# Point mutations in a minibinder against a Paraburkholderia lipocalin-like protein

The starting design is a helical minibinder of 80 residues that sits against its target, a lipocalin-like domain-containing protein from Paraburkholderia, mainly through helices 1 and 4. All structures and binding effects described here are computed predictions, not experimental measurements.

Target sequence: MTGHKFFAYVALTLTASASVCAAQTPHATINDFVGNWVVTDVIDYADISGGIPEAKRLLGMTMTITPQSMSFDSETCKPNTGFTVKRIDTLSALKYQFGLRMNETGLPATTVVVDSDNCFAVFRMDANRIVFGWDGIIVRALRDQ

Starting design: MDILEFIDEMYEYFSKNGNEEKKKKLEELREVAKEIVKDLEEGDKEKVEKKLEKLKKKPKKPEDFIWFFIKMVKELVDEL

A model of the two together, with the target as the first chain:
Amino acid sequence: MTGHKFFAYVALTLTASASVCAAQTPHATINDFVGNWVVTDVIDYADISGGIPEAKRLLGMTMTITPQSMSFDSETCKPNTGFTVKRIDTLSALKYQFGLRMNETGLPATTVVVDSDNCFAVFRMDANRIVFGWDGIIVRALRDQ
Amino acid sequence: MDILEFIDEMYEYFSKNGNEEKKKKLEELREVAKEIVKDLEEGDKEKVEKKLEKLKKKPKKPEDFIWFFIKMVKELVDEL
């Protein structure tokens, strides 16, 4: 039984139209993050040596998440003990994971994170967007169907 | 020093969130940070930058909080 509950069907059917907002459900699971996410924005970067050229290189790149892996920039990471999905206080996470003093990311005050011991932390902004760090660069990505 | 205090706050944060691997990396970072604090107090930019370069070149990609630590220290070096 996956965490994906009831997706709206594609047609303009009378079914499920009121029930399709699922990105912020209390039963958030890795399945809510599965898919392809295209980097659309650079929010900040922590390493001046990588700087603007590296940040620009990430724009348009795809983060691919499966139940068993994350892939980005030609690297694939498989979590040693699986992914953990949990709700967190956003300001605390931004402070201690990204060194941000303010919420510059657009994340809600409480957000969902995919965490693991050896893979990337990926934060849910809304139904179609995530935030994550790569090589000291903080990016926002849009779901690509 | 502000650096060591911040590392201790990060350690508490990851302890409350149950991430043992990141806690261990923070313990290792704290030992390097003690050396960096001493180098900063002596104004030795070259020693600090060498230590930061080692943090960037680990066999595995550094955690996001390591990159942020590097950024914070480089800002202090730029003020020397």
């Amino acid at each position: 039984m996956t965490g994906h509950k009831f997706f709206a069907y594609v047609a303009l059917t009378l079914t499920a139209s009121a029930s399709v907002c699922a990105a912020q459900t209390p039963h958030a699971t890795i399945n809510d993050f599965v898919g392809n996410w295209v980097v659309t924005d650079v929010i900040d970067y922590a390493d001046i040596s990588g700087g603007i050229p590296e940040a620009k290189r990430l724009l348009g790149m795809t983060m691919t998440i499966t139940p068993q892996s994350m892939s980005f920039d030609s690297e694939t990471c498989k979590p040693n003990t699986g992914f953990t999905v949990k709700r967190i206080d956003t300001l605390s996470a931004l402070k201690y994971q990204f060194g941000l003093r303010m919420n510059e990311t657009g994340l809600p005050a409480t957000t969902v994170v995919v965490d693991s011991d050896n893979c990337f932390a990926v934060f849910r902004m809304d139904a179609n967007r995530i935030v994550f760090g790569w090589d000291g660069i903080i990016v926002r990505a849009l779901r690509d169907q | 020093m502000d650096i060591l205090e911040f590392i201790d706050e990060m350690y508490e944060y990851f302890s409350k969130n149950g991430n043992e691997e990141k806690k261990k990396k923070l313990e290792e970072l704290r030992e390097v940070a003690k050396e960096i604090v001493k180098d900063l107090e002596e104004g030795d930019k070259e020693k600090v930058e060498k230590k930061l370069e080692k943090l960037k070149k680990k066999p595995k990609k550094p955690e996001d909080f390591i990159w942020f630590f590097i950024k914070m220290v480089k800002e202090l070096v730029d003020e020397l």

On binder helix 1, Phe6, Glu9, Met10 and Tyr13 gather around Tyr96 in a target helix. On helix 4, Asp64 and Phe68 meet target Phe98, while Trp67 and Lys71 rest against target loops. Binder Lys22 and Lys61 form salt bridges with target Asp115 and Glu75, respectively.

## D64N

The D64N variant, altered in helix 4, ranks higher than the starting design and becomes the running best. Asn64 keeps the aspartate's contacts with target Phe98 and Gly133 and adds hydrogen bonds to the backbone of Gly133, Asp135 and Gly136. The amide probably helps because it can donate hydrogen bonds and brings no negative charge to this acidic loop.

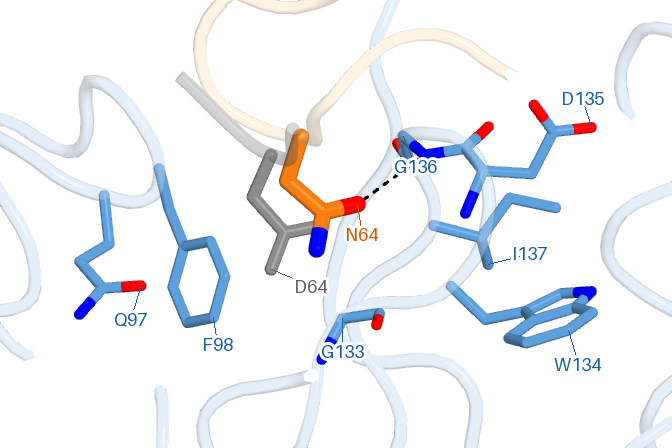
D64N beside target Phe98, Gly133, Asp135 and Gly136, with the old side chain gray, the new one orange and target residues blue. These views use one predicted model apiece and draw its polar contacts as dashes; the text follows the consensus of the predictions, so the two can differ.

## K71M

Predicted affinity decreases sharply with K71M in helix 4. Methionine still touches target Ala46 but lacks the lysine's hydrogen bond to the Tyr45 backbone, and binder Lys74 loses its salt bridge with target Asp47. New contacts elsewhere with target Ile48 and Ser49 apparently cannot replace these polar links.

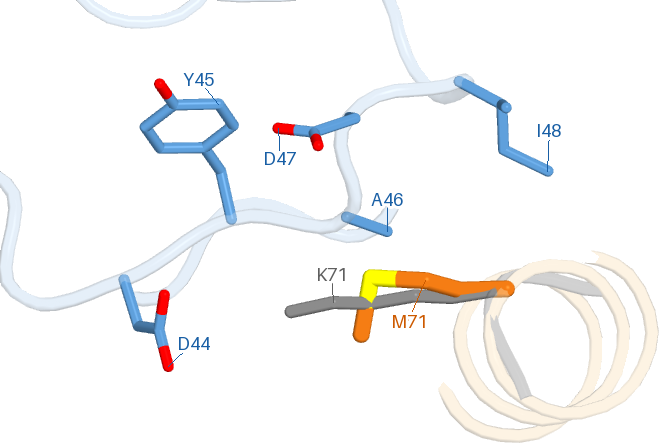
K71M beside target Tyr45, Ala46 and Asp47.

## E9L

E9L, in helix 1, ranks far lower than the running best. Glu9 forms a salt bridge with target Lys95 and a hydrogen bond with Tyr96. A leucine side chain can make neither, which may be why the variant cannot be placed reliably on the target.

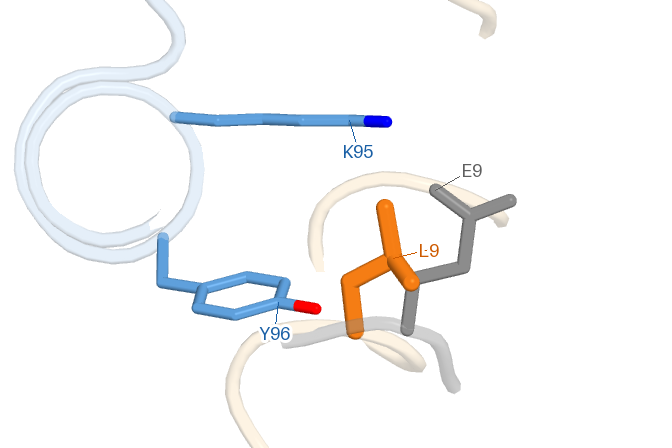
E9L beside target Lys95 and Tyr96.

## K16W

With K16W in helix 1, predicted affinity decreases greatly. Lys16 only grazes target Lys86, and tryptophan finds no lasting partner. Binder Glu20 and Glu21 lose hydrogen bonds to the target while Lys71 gains a salt bridge, but the local contacts do not explain so large a drop.

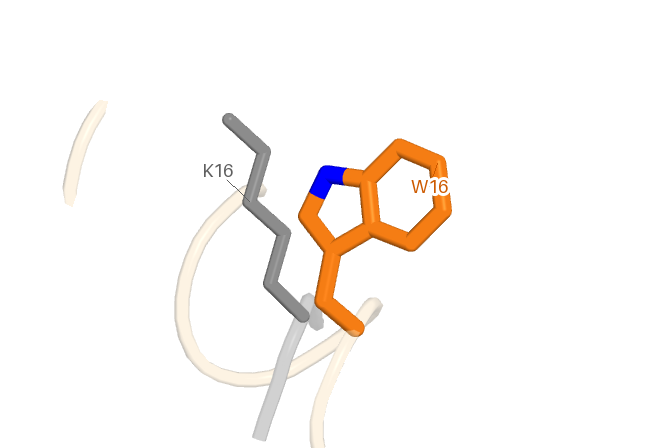
K16W, with no target residue near enough to show.

## F68L

Predicted affinity increases with F68L in helix 4, and the mutation joins D64N in the running best. Phe68 contacts target Tyr45, Ala46, Phe98, Gly136 and Ile138, whereas leucine lies against Tyr96, Phe98 and Gly99. Binder Asn64 also gains a hydrogen bond to target Gln97. The smaller hydrophobic side chain may let the binder settle more closely against the target helix.

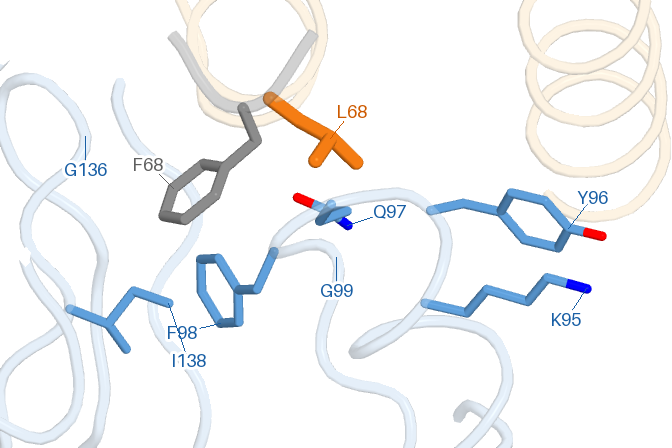
F68L among target Tyr96, Phe98, Gly99, Gly136 and Ile138.

## N17F

The helix 1 variant N17F ranks far lower. Phenylalanine retains the backbone hydrogen bond to target Lys86 and adds packing against Lys86, Ile88, Val113 and Asp115, but binder Lys71 loses its hold on target Ala46 and Gly136. Extra bulk here may disturb the seating of helix 4.

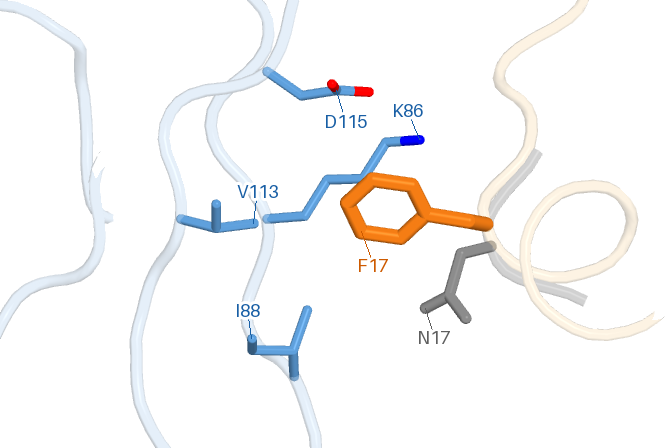
N17F beside target Lys86, Ile88, Val113 and Asp115.

## W67L

W67L in helix 4 brings a large decrease in predicted affinity. Tryptophan spans two target loops, at Ile48 and Ser49 and at Asp135 and Gly136. Leucine reaches only Ile48 and Asp135, suggesting that it is too small to cover this surface. The salt bridge from binder Glu9 to target Lys95 also disappears.

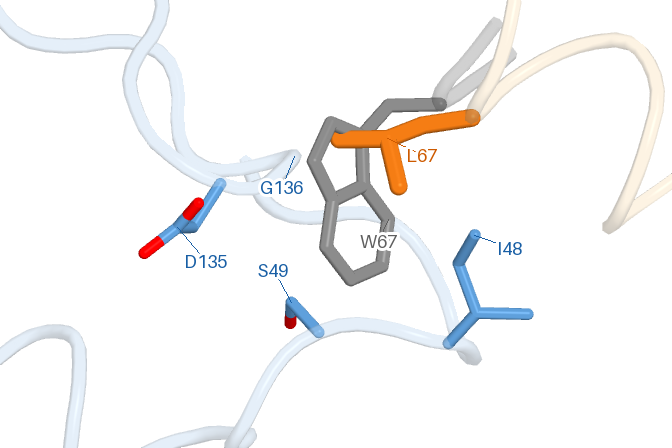
W67L beside target Ile48, Ser49, Asp135 and Gly136.

## Y13F

Y13F, in helix 1, ranks far below the running best. Phenylalanine keeps the tyrosine's contacts with target Ser92, Ala93 and Tyr96 and adds Ile88. Farther away, binder Trp67 parts from target Ser49, and binder Lys71 loses its hydrogen bond to target Gly136. The hydroxyl appears to matter, although its local contacts do not show why.

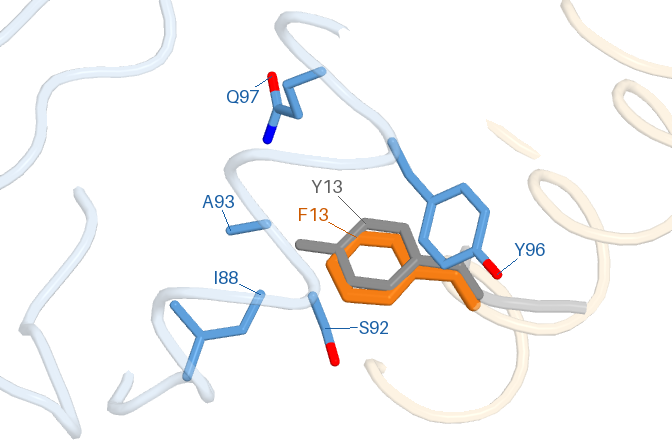
Y13F beside target Ile88, Ser92, Ala93 and Tyr96.

## W67R

Predicted affinity decreases steeply for W67R. The variant has no dependable binding arrangement, so new contacts cannot be assigned. A flexible, charged arginine is probably a poor substitute for the broad ring between the target loops, even with target Asp135 nearby.

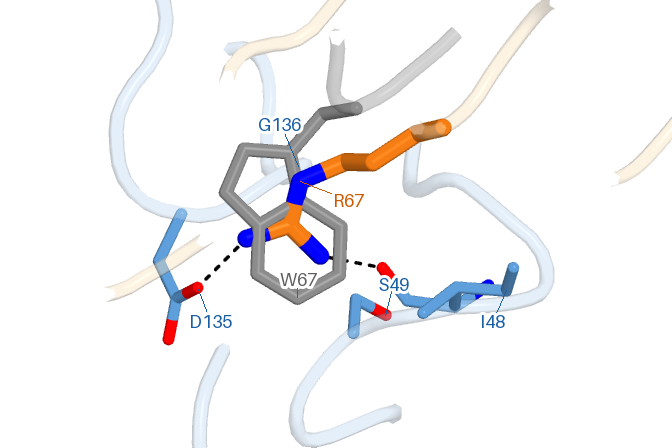
W67R with target Ile48, Ser49, Asp135 and Gly136.

## N17L

The N17L variant ranks lower. Leucine preserves the backbone hydrogen bond to target Lys86 and adds packing there, but binder Lys22 loses its salt bridge with target Asp115, and binder Asn64 its hydrogen bond with target Gln97. Together with N17F, this suggests that a small polar residue suits the position better than a hydrophobic one.

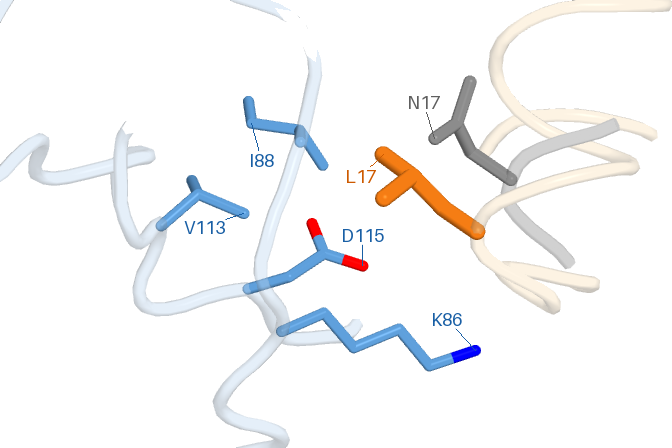
N17L with target Lys86, Ile88, Val113 and Asp115.

## W67N

With W67N, the design ranks far lower. Asparagine touches target Ile48 and Gly136 but gives up Ser49 and Asp135, and binder Leu68 separates from target Tyr96. Aliphatic, charged and small polar replacements all fare poorly, which points to the size and flat shape of tryptophan as the useful features.

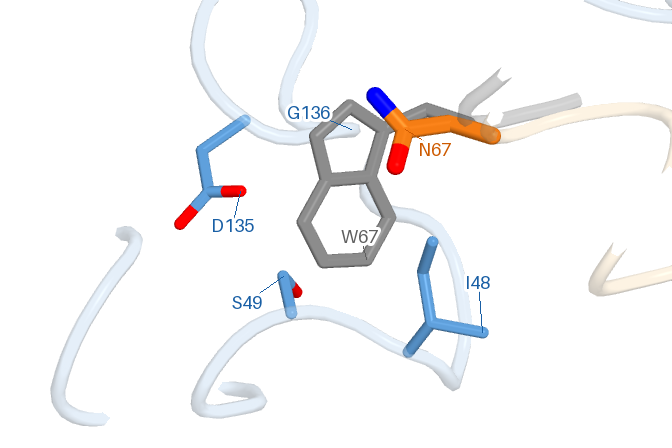
W67N near target Ile48, Ser49, Asp135 and Gly136.

## F14I

F14I in helix 1 leaves predicted affinity essentially unchanged and is not carried forward. Phe14 rests against target Gln97, while isoleucine makes no persistent target contact. A new hydrogen bond from binder Tyr13 to that glutamine may offset the loss.

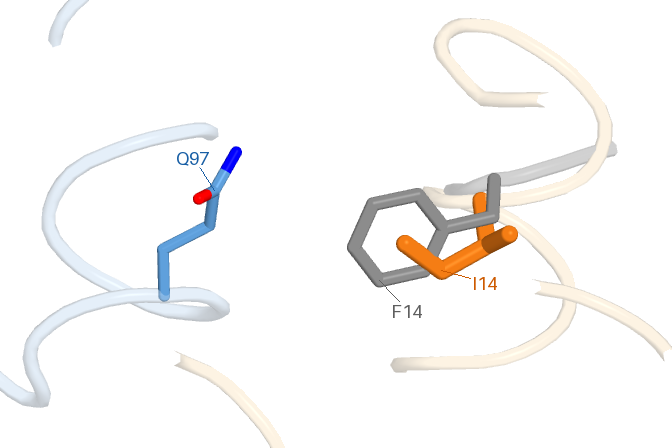
F14I beside target Gln97.

## Y13M

A large decrease in predicted affinity follows Y13M. Tyrosine lies against target Ser92, Ala93 and Tyr96, whereas the methionine variant's position on the target is uncertain. Hydrophobic character alone seems insufficient here.

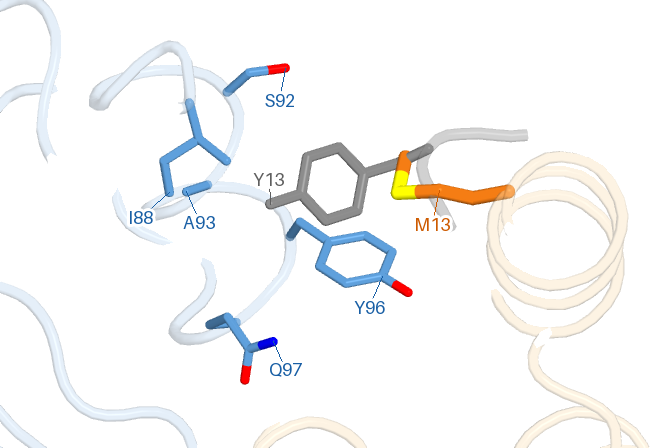
Y13M with target Ser92, Ala93 and Tyr96.

## L68Y

L68Y ranks far lower than the running best. Tyrosine keeps target Phe98 but trades Tyr96 and Gly99 for Ala46, Leu100 and Ile138, and it forms hydrogen bonds with target Asp44 and the Gly136 backbone. The binder shifts, and its Tyr13, Asn17 and Lys61 lose existing contacts. Accommodating the larger ring probably costs more than the new bonds return.

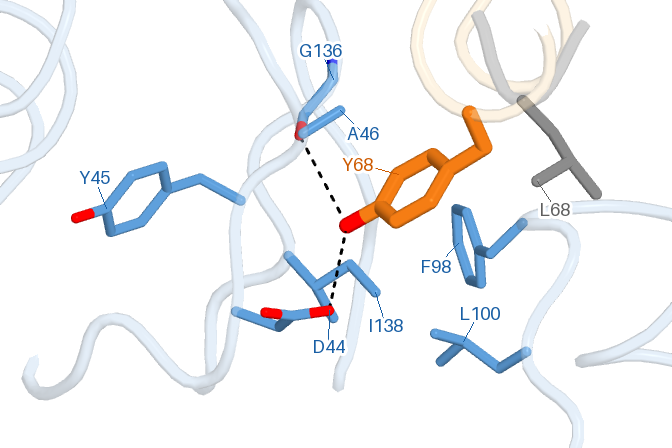
L68Y among target Asp44, Ala46, Phe98, Leu100, Gly136 and Ile138.

## Y13K

Predicted affinity decreases strongly with Y13K. No reliable bound structure emerges for this variant. Lysine puts a flexible, charged chain where the tyrosine ring meets target Ala93 and Tyr96, and it presumably cannot reproduce that packing.

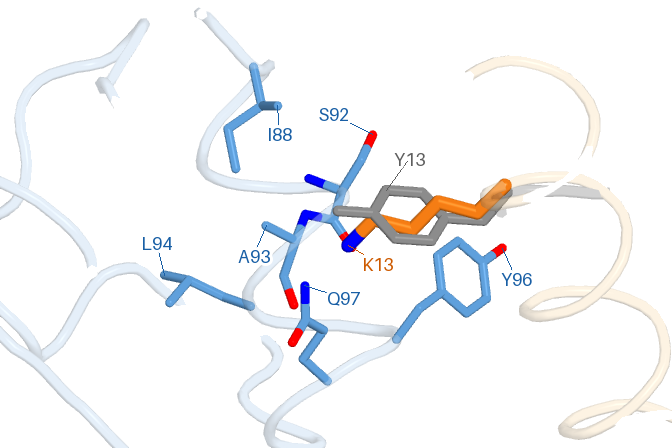
Y13K, laid onto the earlier design's pose, near target Ser92, Ala93 and Tyr96.

## E63Y

The E63Y variant, altered in the loop before helix 4, ranks far lower. Glu63 makes only marginal contact with target Asp117, yet with tyrosine the binder has no well-defined placement. That slight contact does not account for the result.

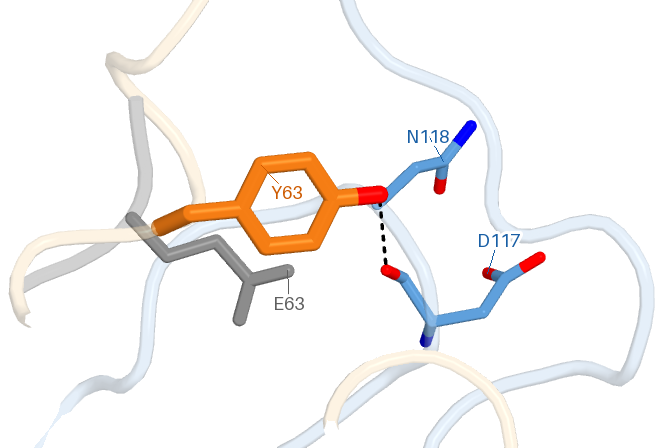
E63Y near target Asp117 and Asn118.

## L68P

L68P decreases predicted affinity. Proline keeps contact with target Phe98 and Gly99 and exchanges Tyr96 for Gln97, while binder Asn64 loses its contacts with target Gln97 and Phe98. Proline lacks the backbone NH that helices use for hydrogen bonding, so it may distort this part of helix 4.

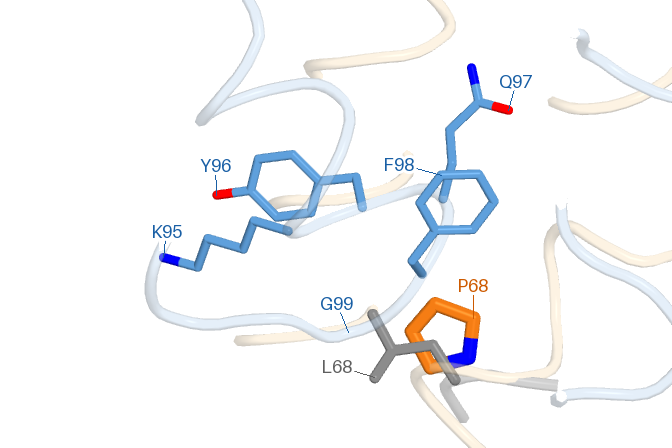
L68P beside target Tyr96, Gln97, Phe98 and Gly99.

## K61R

K61R, in the loop before helix 4, ranks higher and becomes the running best. Like lysine, arginine forms salt bridges with target Glu75 and Asp135 and lies against Phe120 and Trp134. Elsewhere, binder Lys71 gains packing against target Gly136. The unchanged partners leave the cause open, but the flat guanidinium group may fit this acidic and aromatic patch better.

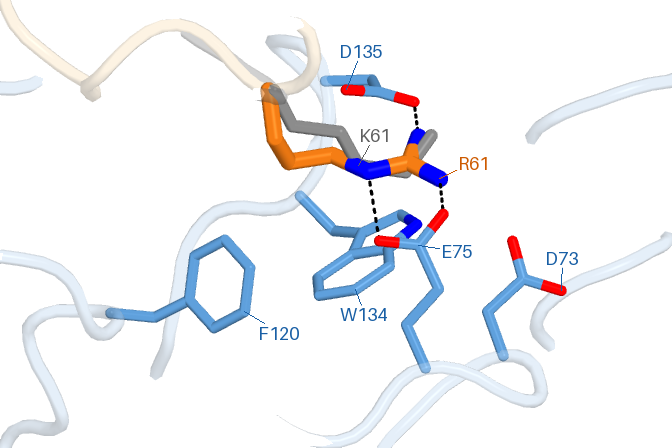
K61R among target Glu75, Phe120, Trp134 and Asp135.

## The final design and the target's preferences

The best design overall carries K61R, D64N and F68L. It ranks far higher than the starting design, and its interface is predicted with confidence.

Final design: MDILEFIDEMYEYFSKNGNEEKKKKLEELREVAKEIVKDLEEGDKEKVEKKLEKLKKKPKRPENFIWLFIKMVKELVDEL

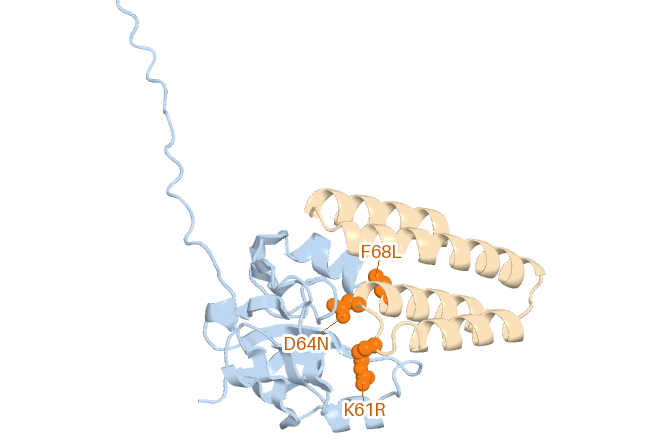
The final complex, with the target pale blue, the binder pale orange and the side chains that differ from the start as orange spheres.

The predictions favor a binder that holds the target helix around Tyr96 and Phe98 with both helices 1 and 4. On binder helix 1, they prefer glutamate at 9 to pair with target Lys95, tyrosine at 13, and a small polar asparagine at 17, while position 14 tolerates isoleucine. On helix 4, they prefer a neutral amide at 64, tryptophan at 67 to span the target loops, a compact leucine at 68, and lysine at 71 to reach the target backbone. Arginine at binder position 61 suits target Glu75 and Asp135.

The same predictions argue against replacing binder Tyr13 or Trp67, placing hydrophobic residues at 9, 17 or 71, using an aromatic ring or proline at 68, and adding large aromatics at the peripheral positions 16 and 63. They tend to favor side chains that preserve the seating of both helices over those that add local contacts at its expense.